User: The target is an EthD domain-containing protein from Actinomycetota.

Target sequence: MPAHVWTDTWKVKPGRVEDFVSLMEKFDGILTRLDVRPSYHTLVQELAGPGAGGGFNTFHHTFGYPSYEEYGKATDIFFADPEFEELFGVDALGPDAPCETVHGAIGQVVFMK

Starting minibinder: MSEKERVKEEYEKLLKGMSMDEIIKEAEKIYLKLLEEKKRRGKEVKELKDYYKEFKKMVKKLKKSLGGEDEESVDFFREVVSDGLAQIYLMAQE

Predicted starting complex, target first:
């Protein structure tokens, strides 16, 4: 059960949805390879709703760990990984990237029922 | 009320009473008209075409996921398609 999560919102460029989903699947694979599996990892595509700014090409991505210590250890490990840097580093998320971050933050789980 | 929400409501009215298959066919007709109008204005259309291609894939997956044509499912499907069409309309106006 996660206590601390990272959550971000991505706007995906038209025509790049498959590339973006593949990118996030690669991130999930890195977490397995490095043995830092989060207790919670989701990717949610918007469908409809009031205030939905980008339509279906907006995605909400969340992953979390049972403690802040585990969160910190996991992020230290995958930030140091060369594959993670290749996919998510400053050069990777330039003009050719399939997506851009709208918002990202670390959060604390208030409840999960 | 935002322009997107106003256009979404107009599409919801237009699509009312249609089956999911009828909604899909009408959505494509609306898209093609908007695409041709944007082309006549001499505007780039690549992003609009790419967006629609992905929209169509998502709509087909949603229809399959809903599993049937009960009233609640068709109402939700109409809302999702109308939301996407409103976005397509806005992109077509750019």
């Amino acid at each position: 059960m996660p206590a601390h999560v990272w959550t971000d919102t991505w706007k995906v460029k038209p025509g790049r949805v498959e590339d973006f989903v593949s990118l996030m699947e690669k991130f999930d694979g890195i977490l397995t390879r490095l043995d830092v599996r989060p207790s919670y990892h989701t990717l949610v595509q918007e469908l409809a709703g009031p205030g939905a700014g980008g339509g279906f090409n907006t995605f909400h991505h969340t992953f979390g760990y049972p403690s802040y210590e585990e969160y910190g250890k996991a992020t230290d490990i995958f930030f140091a990984d060369p594959e993670f840097e290749e996919l998510f580093g400053v050069d990777a998320l330039g003009p050719d990237a399939p997506c851009e971050t709208v918002h990202g933050a670390i959060g604390q789980v208030v409840f999960m029922k | 009320m935002s322009e997107k929400e106003r256009v979404k409501e107009e599409y919801e009215k237009l699509l009312k009473g249609m089956s999911m298959d009828e909604i899909i066919k009408e959505a494509e007709k609306i898209y093609l008209k908007l695409l041709e109008e944007k082309k006549r204005r001499g505007k780039e259309v690549k992003e609009l075409k790419d967006y629609y291609k992905e929209f169509k894939k998502m709509v087909k997956k949603l229809k399959k996921s809903l599993g049937g044509e009960d009233e609640e499912s068709v109402d939700f499907f109409r809302e999702v398609v109308s939301d996407g069409l409103a976005q397509i309309y806005l992109m077509a106006q750019e």

Advisor: All structures and changes in binding discussed here are computational predictions, with no measurement to confirm them.

User: The binder's Glu54, in helix 3, hydrogen-bonds to the target's backbone at Gly15, Arg16 and Val17 and lies against Phe56. What does E54D do?

Advisor: It ranks about the same, so the starting sequence remains the working design. The shorter Asp54 loses the bond to Val17, while the binder's Asp50 gains a backbone bond with the target's Gly15. The changes may offset each other.

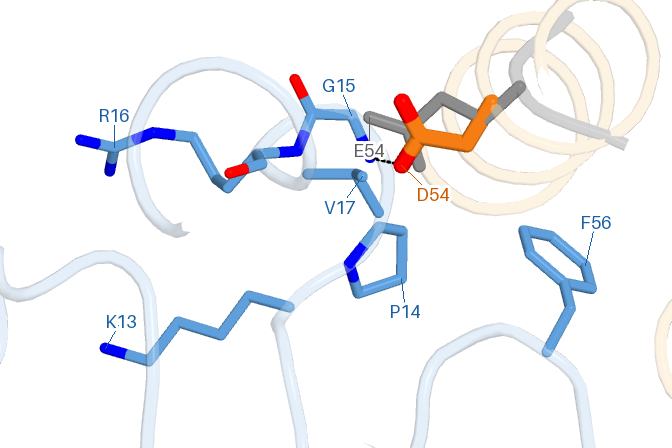
E54D beside Gly15, Arg16, Val17 and Phe56, with the old side chain gray, the new one orange and target residues blue. These views use one predicted model apiece and draw its polar contacts as dashes; some don't hold up in repeat predictions, and the text doesn't count them.

User: The binder's Asp50 rests against the target's Pro14 and Gly15. How does D50Y fare?

Advisor: It is predicted to impair binding and is dropped. The mutant has no reliable bound arrangement; perhaps a bulky ring fits poorly so close to this loop.

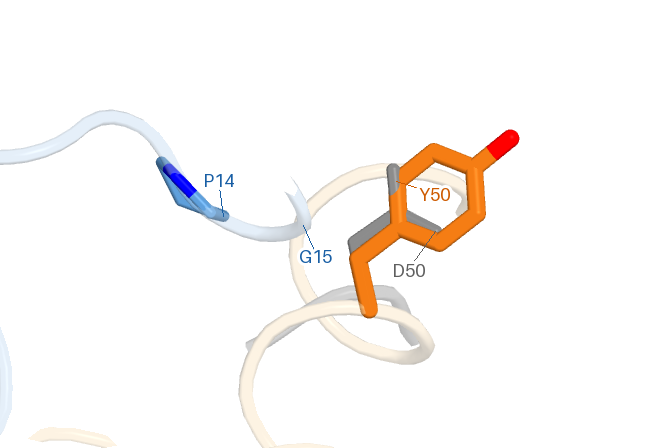
D50Y with the target's Pro14 and Gly15.

User: What about Q87R, in helix 4? The binder's Gln87 only grazes the target's Gly54.

Advisor: The ranking is essentially unchanged, and Gln87 stays. Arg87 hydrogen-bonds to the target's backbone at Ala52, Gly53 and Gly54, and the binder's Lys4 bonds to Gly49 and Gly51 in the same loop. Why this brings no advantage is unclear.

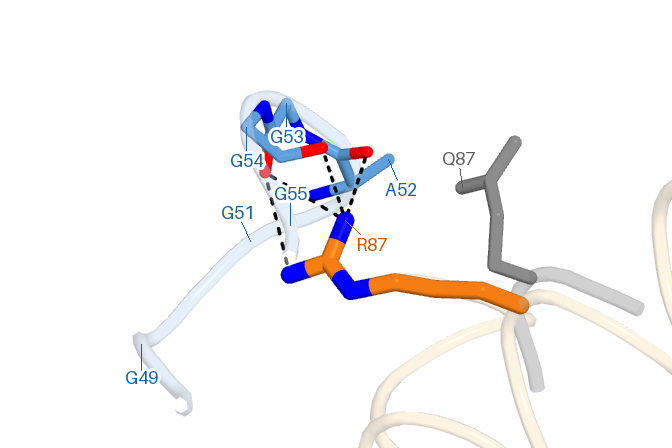
Q87R with the target's Gly49 and Gly51 through Gly55.

User: And E47N, where the binder's Glu47 touches the target's Pro14?

Advisor: Predicted binding holds steady, and the substitution is not kept. Asn47 makes the same contact, which suggests that a negative charge is unnecessary here.

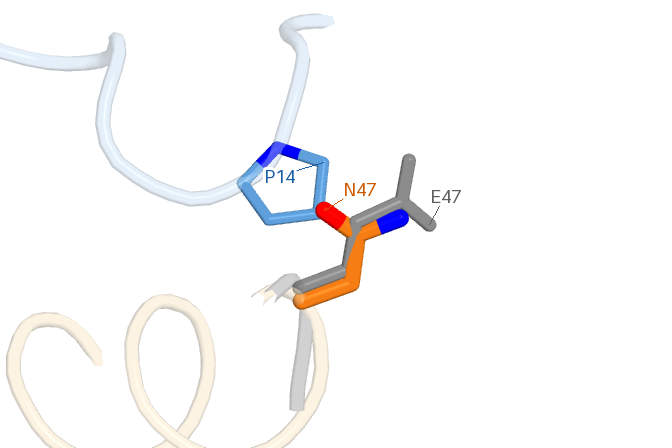
E47N with the target's Pro14.

User: Consider E5P+E54R+K57E. The binder's Glu5 brushes the target's Pro50 and Gly51, Glu54 bonds to the Gly15 loop, and Lys57 just reaches Glu18.

Advisor: This mutant ranks far lower and is discarded. Its placement on the target is uncertain. Proline could disturb helix 1, arginine cannot accept hydrogen bonds as Glu54 can, and Glu57 could repel the target's Glu18, but these effects cannot be separated.

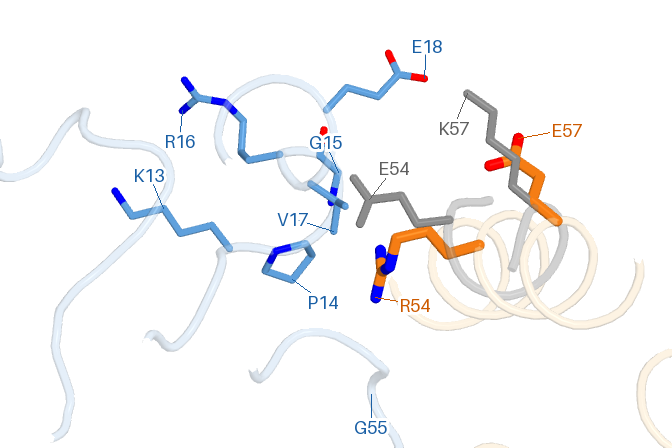
E54R and K57E with the target's Lys13 through Glu18.

User: What happens with E47N+D50T+E54Q? All three original binder residues contact the target around Pro14 and Gly15.

Advisor: The set is predicted to impair binding severely, leaving no dependable model of the complex, and is rejected. E47N is tolerated alone, so suspicion falls on D50T, E54Q or the combined loss of negative charge.

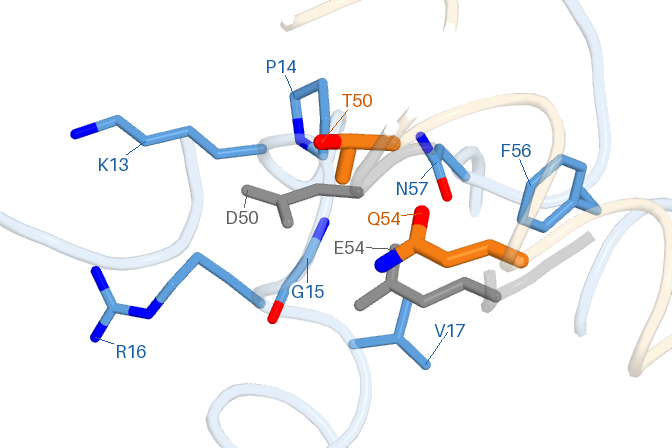
D50T and E54Q with the target's Lys13 through Val17, Phe56 and Asn57.

User: How about K4R+E5A+E54K? The binder's Lys4 skims the target's Gly53 and Gly55, Glu5 skims Pro50 and Gly51, and Glu54 holds the Gly15 loop.

Advisor: It ranks much worse, so the working design stands. No convincing bound structure emerges. Lysine would be a poor partner for backbone NH groups that an acid can engage, although the other substitutions may share the blame.

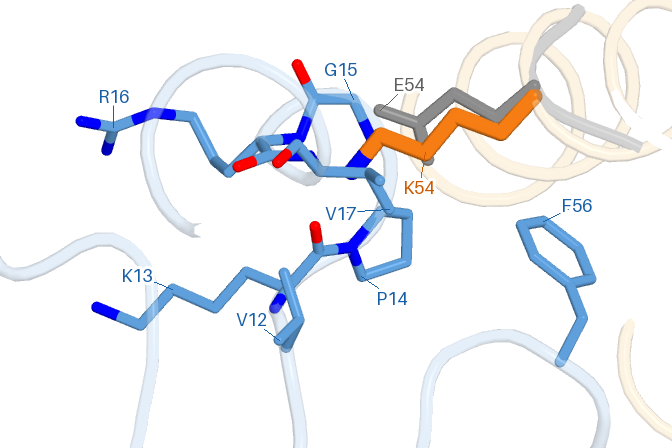
E54K laid onto the earlier design's pose, with the target's Val12 through Val17 and Phe56.

User: The binder's Tyr51 sits against the target's Pro14, Phe56 and Asn57. What comes of Y51L?

Advisor: It is predicted to improve binding and becomes the working design. Leu51 touches only Phe56, and the binder's Glu54 loses contact with that ring. However, the binder's Gln87 now hydrogen-bonds to the target's Phe56 backbone and Asn57. A smaller hydrophobic side chain probably lets helix 4 settle closer.

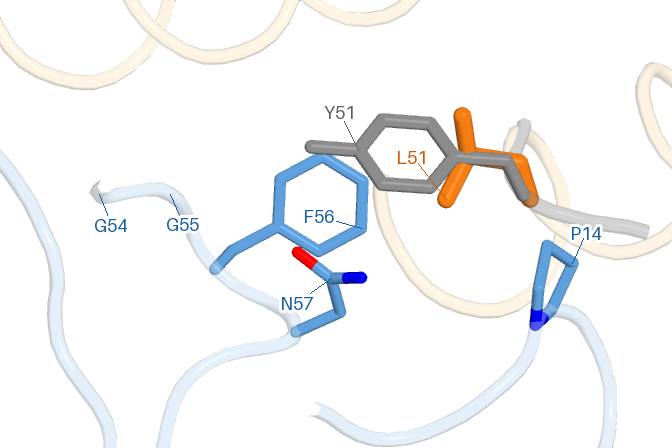
Y51L with the target's Pro14 and Gly54 through Asn57.

User: In this design, the binder's Lys4 bonds to the target's Gly54 backbone, Met58 contacts Gln45, Leu47 and Phe56, and Phe76 meets Leu47. What does K4E+M58H+F76R do?

Advisor: It ranks far below the working design and is set aside. The model cannot place it with confidence. Polar replacements likely suit the greasy Leu47 and Phe56 patch poorly, and glutamate cannot donate lysine's hydrogen bond, but no single cause is isolated.

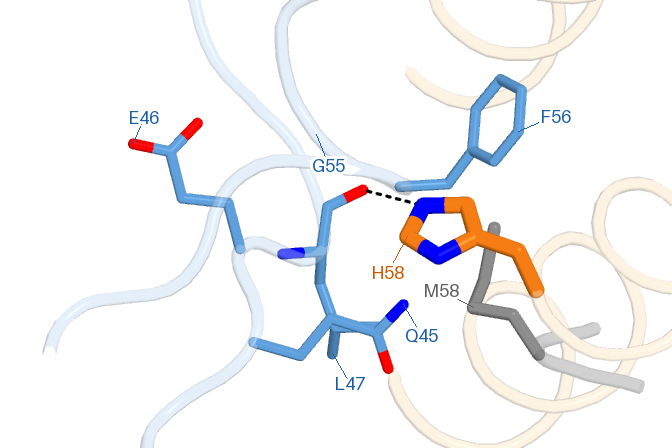
M58H with the target's Gln45, Leu47 and Phe56.

User: The binder's Glu5 now hydrogen-bonds to the target's Gly51 backbone. What about E5S?

Advisor: It ranks level, and Glu5 remains. Serine keeps the bond, so a short, uncharged polar group seems sufficient.

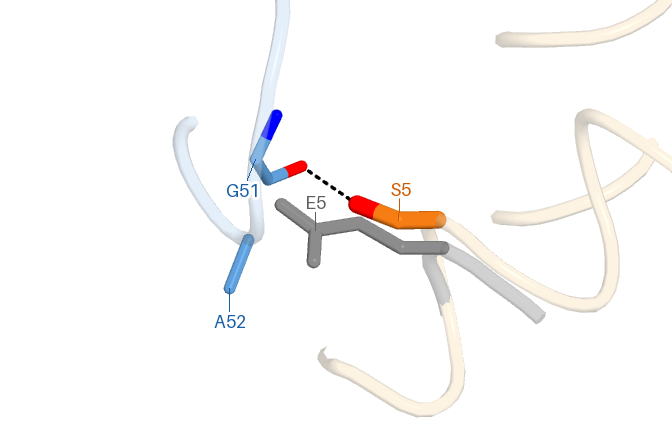
E5S with the target's Gly51 and Ala52.

User: And K57R, where the binder's Lys57 forms a salt bridge with the target's Glu18?

Advisor: Predicted binding barely changes, and lysine is retained. Arg57 makes only a glancing contact with Glu18, suggesting that the salt bridge contributes little here.

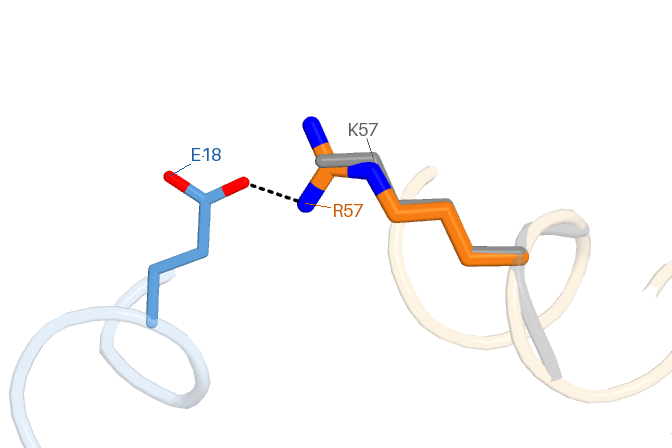
K57R with the target's Glu18.

User: The binder's Asp83 lies against the target's Ala48. How does D83Y compare?

Advisor: It ranks about equally and is not adopted. The ring extends across the target's Ala48, Gly49 and Pro50, but the binder's Glu79 loses touch with Ala48, possibly cancelling any benefit.

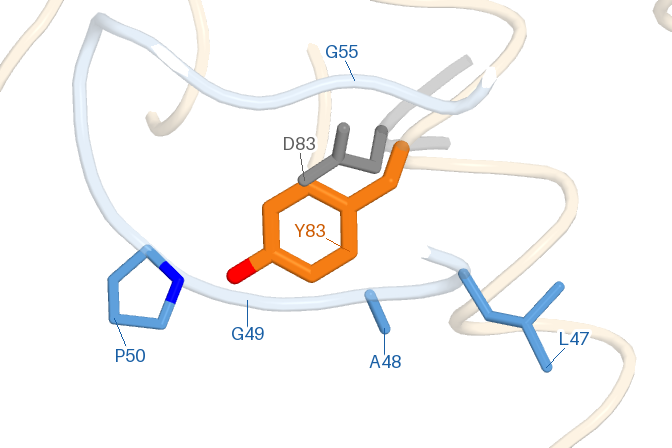
D83Y with the target's Leu47 through Pro50.

User: What does L51F do, given that the binder's Leu51 contacts just the target's Phe56?

Advisor: It ranks worse, so leucine stays. Phe51 restores tyrosine's contacts with the target's Pro14 and Asn57, while the binder's Gln87 loses its bonds to Phe56 and Asn57. Both aromatic residues give this pattern, which points to ring bulk, more than tyrosine's hydroxyl, as the obstacle.

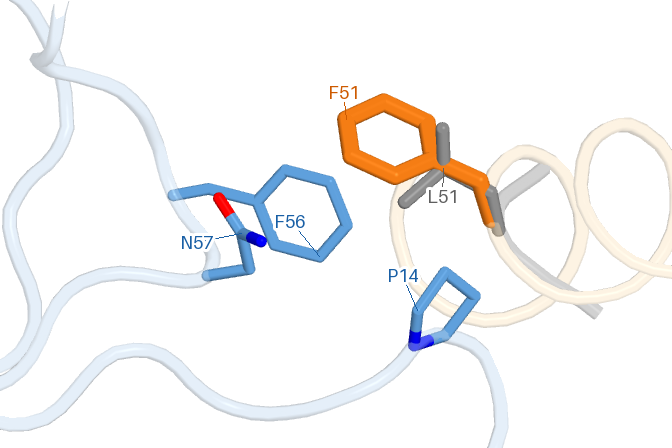
L51F with the target's Pro14, Phe56 and Asn57.

User: Take E5D+E54D+E72S. The binder's Glu5 bonds to the target's Gly51, Glu54 bonds to the backbone from Gly15 to Val17, and Glu72 has no lasting target contact.

Advisor: This mutant ranks higher, and all three substitutions enter the working design. Asp5 still bonds to Gly51, and Ser72 stays clear of the target. Asp54 keeps only the Gly15 bond but touches Val17 and Phe56. The binder's Asp50 and Asp83 gain bonds to the target's backbone at Gly15 and Gly49, respectively. Shorter acids may permit a closer fit, but E54D alone is neutral in the starting design, and no substitution can take sole credit.

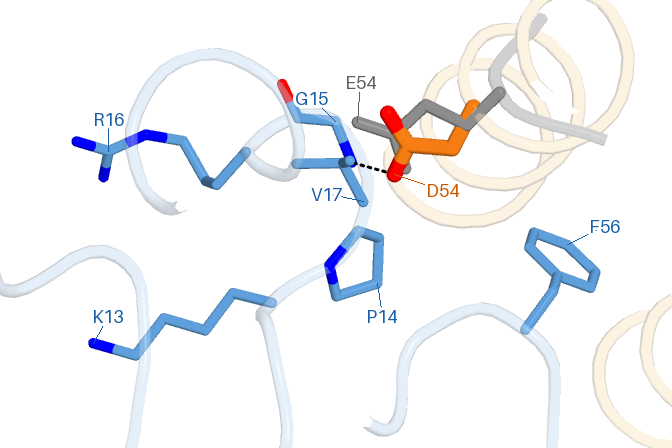
E54D with the target's Lys13 through Val17 and Phe56.

User: The binder's Lys57 now leans on the target's Glu18 as well as pairing with its charge. What does K57R do here?

Advisor: The ranking hardly moves, and Lys57 stays. Arginine preserves both the contact and the salt bridge, so either positive residue appears to serve.

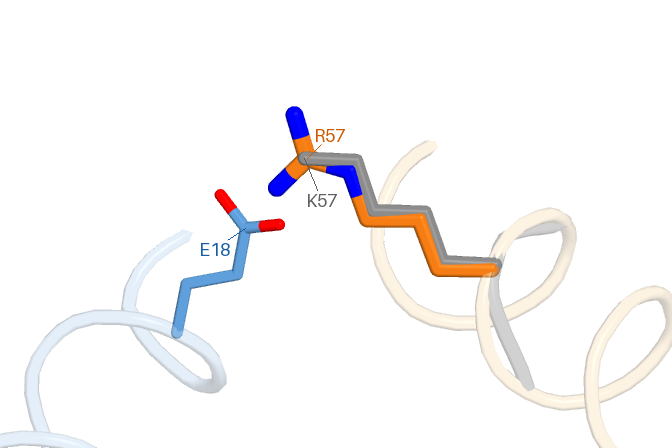
K57R with the target's Glu18.

User: What about S2A+E47D+D54P? The binder's Ser2 grazes the target's Gly51 and Ala52, Glu47 touches Pro14, and Asp54 bonds to Gly15.

Advisor: It is predicted to impair binding greatly and is not carried forward. No trustworthy complex is obtained. Proline is the likeliest cause, since it removes the acid and tends to break helices, though it is not assessed alone.

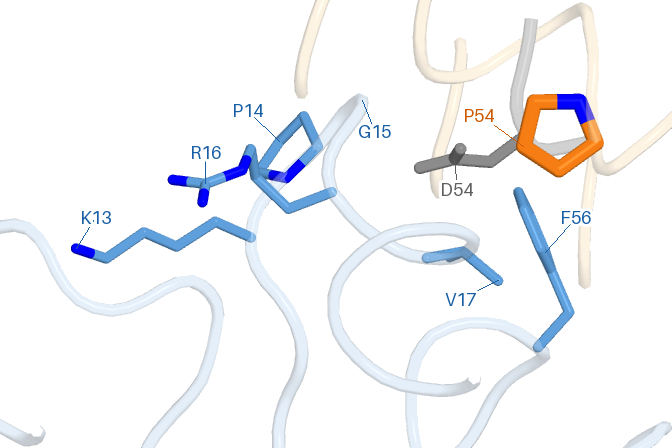
D54P with the target's Lys13 through Val17 and Phe56.

User: The binder's Gln87 currently contacts the target's Gly55 and bonds to Phe56 and Asn57. How does Q87R fare in this setting?

Advisor: It ranks better and joins the working design. Arg87 trades those bonds for ones to the target's Ala52, Gly53 and Gly54 backbone, while the binder's Lys4 bonds to Gly49 and Gly51. Arginine's hydrogen-bond donors plausibly suit the exposed carbonyls of this glycine-rich loop. The same bonds bring no gain in the starting design, so the benefit seems to depend on the intervening substitutions.

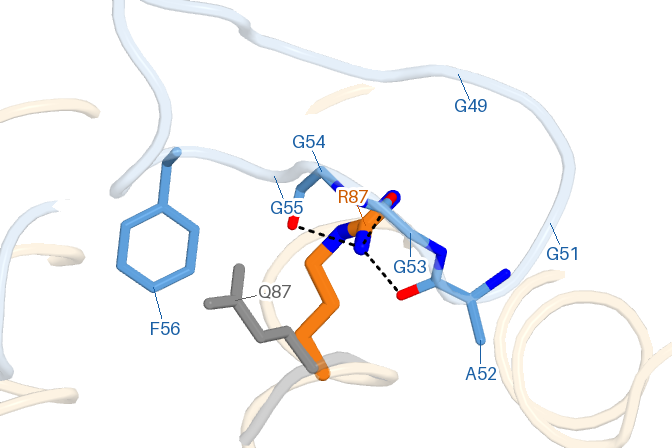
Q87R with the target's Gly49 and Gly51 through Phe56.

User: The binder's Asp83 touches the target's Ala48 and now bonds to the Gly49 backbone. What does D83L do?

Advisor: It ranks far lower, so Asp83 is kept. Leu83 contacts the target's Ala48 and Gly54 but loses the hydrogen bond, and the binder's Lys4 loses its bonds to Gly49 and Gly51. Aspartate probably helps organize this polar network. Tyrosine may be tolerated earlier because the network has not yet formed in that design.

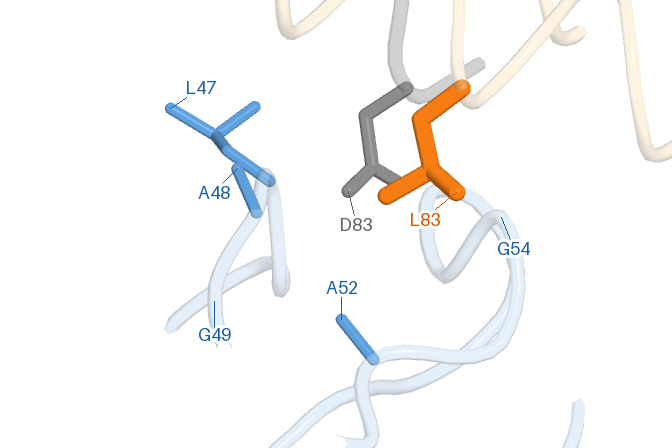
D83L with the target's Leu47, Ala48, Gly49, Ala52 and Gly54.

User: Which design is best overall?

Advisor: The one carrying E5D+Y51L+E54D+E72S+Q87R. It ranks far higher than the start, and its interface is predicted with confidence.

Final sequence: MSEKDRVKEEYEKLLKGMSMDEIIKEAEKIYLKLLEEKKRRGKEVKELKDLYKDFKKMVKKLKKSLGGEDESSVDFFREVVSDGLARIYLMAQE

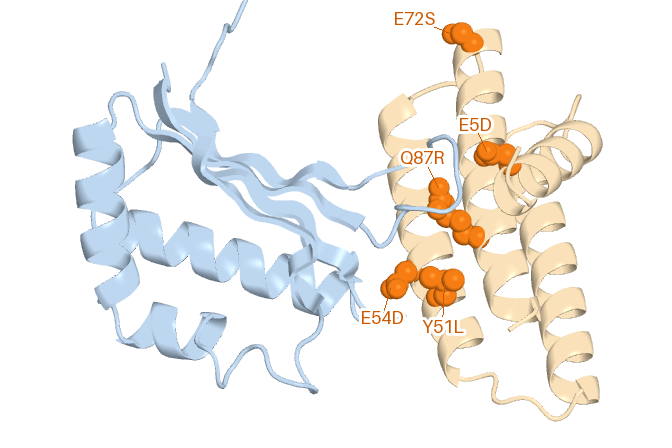
The whole final complex, with the target pale blue, the binder pale orange and side chains that differ from the start as orange spheres.

User: What does this target want from a binder?

Advisor: The predictions favor a hydrophobic center flanked by polar groups that engage loop backbones. The binder's Leu51, Phe55, Met58, Phe76 and Val80 cover the target's Leu47 and Phe56, with leucine preferred over an aromatic ring at position 51.

At the target's Gly15 loop, they favor aspartate at binder position 50 and an acid at 54. Either lysine or arginine at 57 can face the target's Glu18. Along the target's Gly49 to Gly55 loop, the binder's Lys4 and Arg87 donate hydrogen bonds, supported by Asp83 and a hydrogen-bonding side chain at position 5.

The substitutions to avoid are tyrosine at 50, aromatics at 51, and leucine at 83 once the polar network is present. Helix prolines, loss of the acid at 54 and polar residues in the hydrophobic center also look unfavorable, although that evidence comes only from combined substitutions.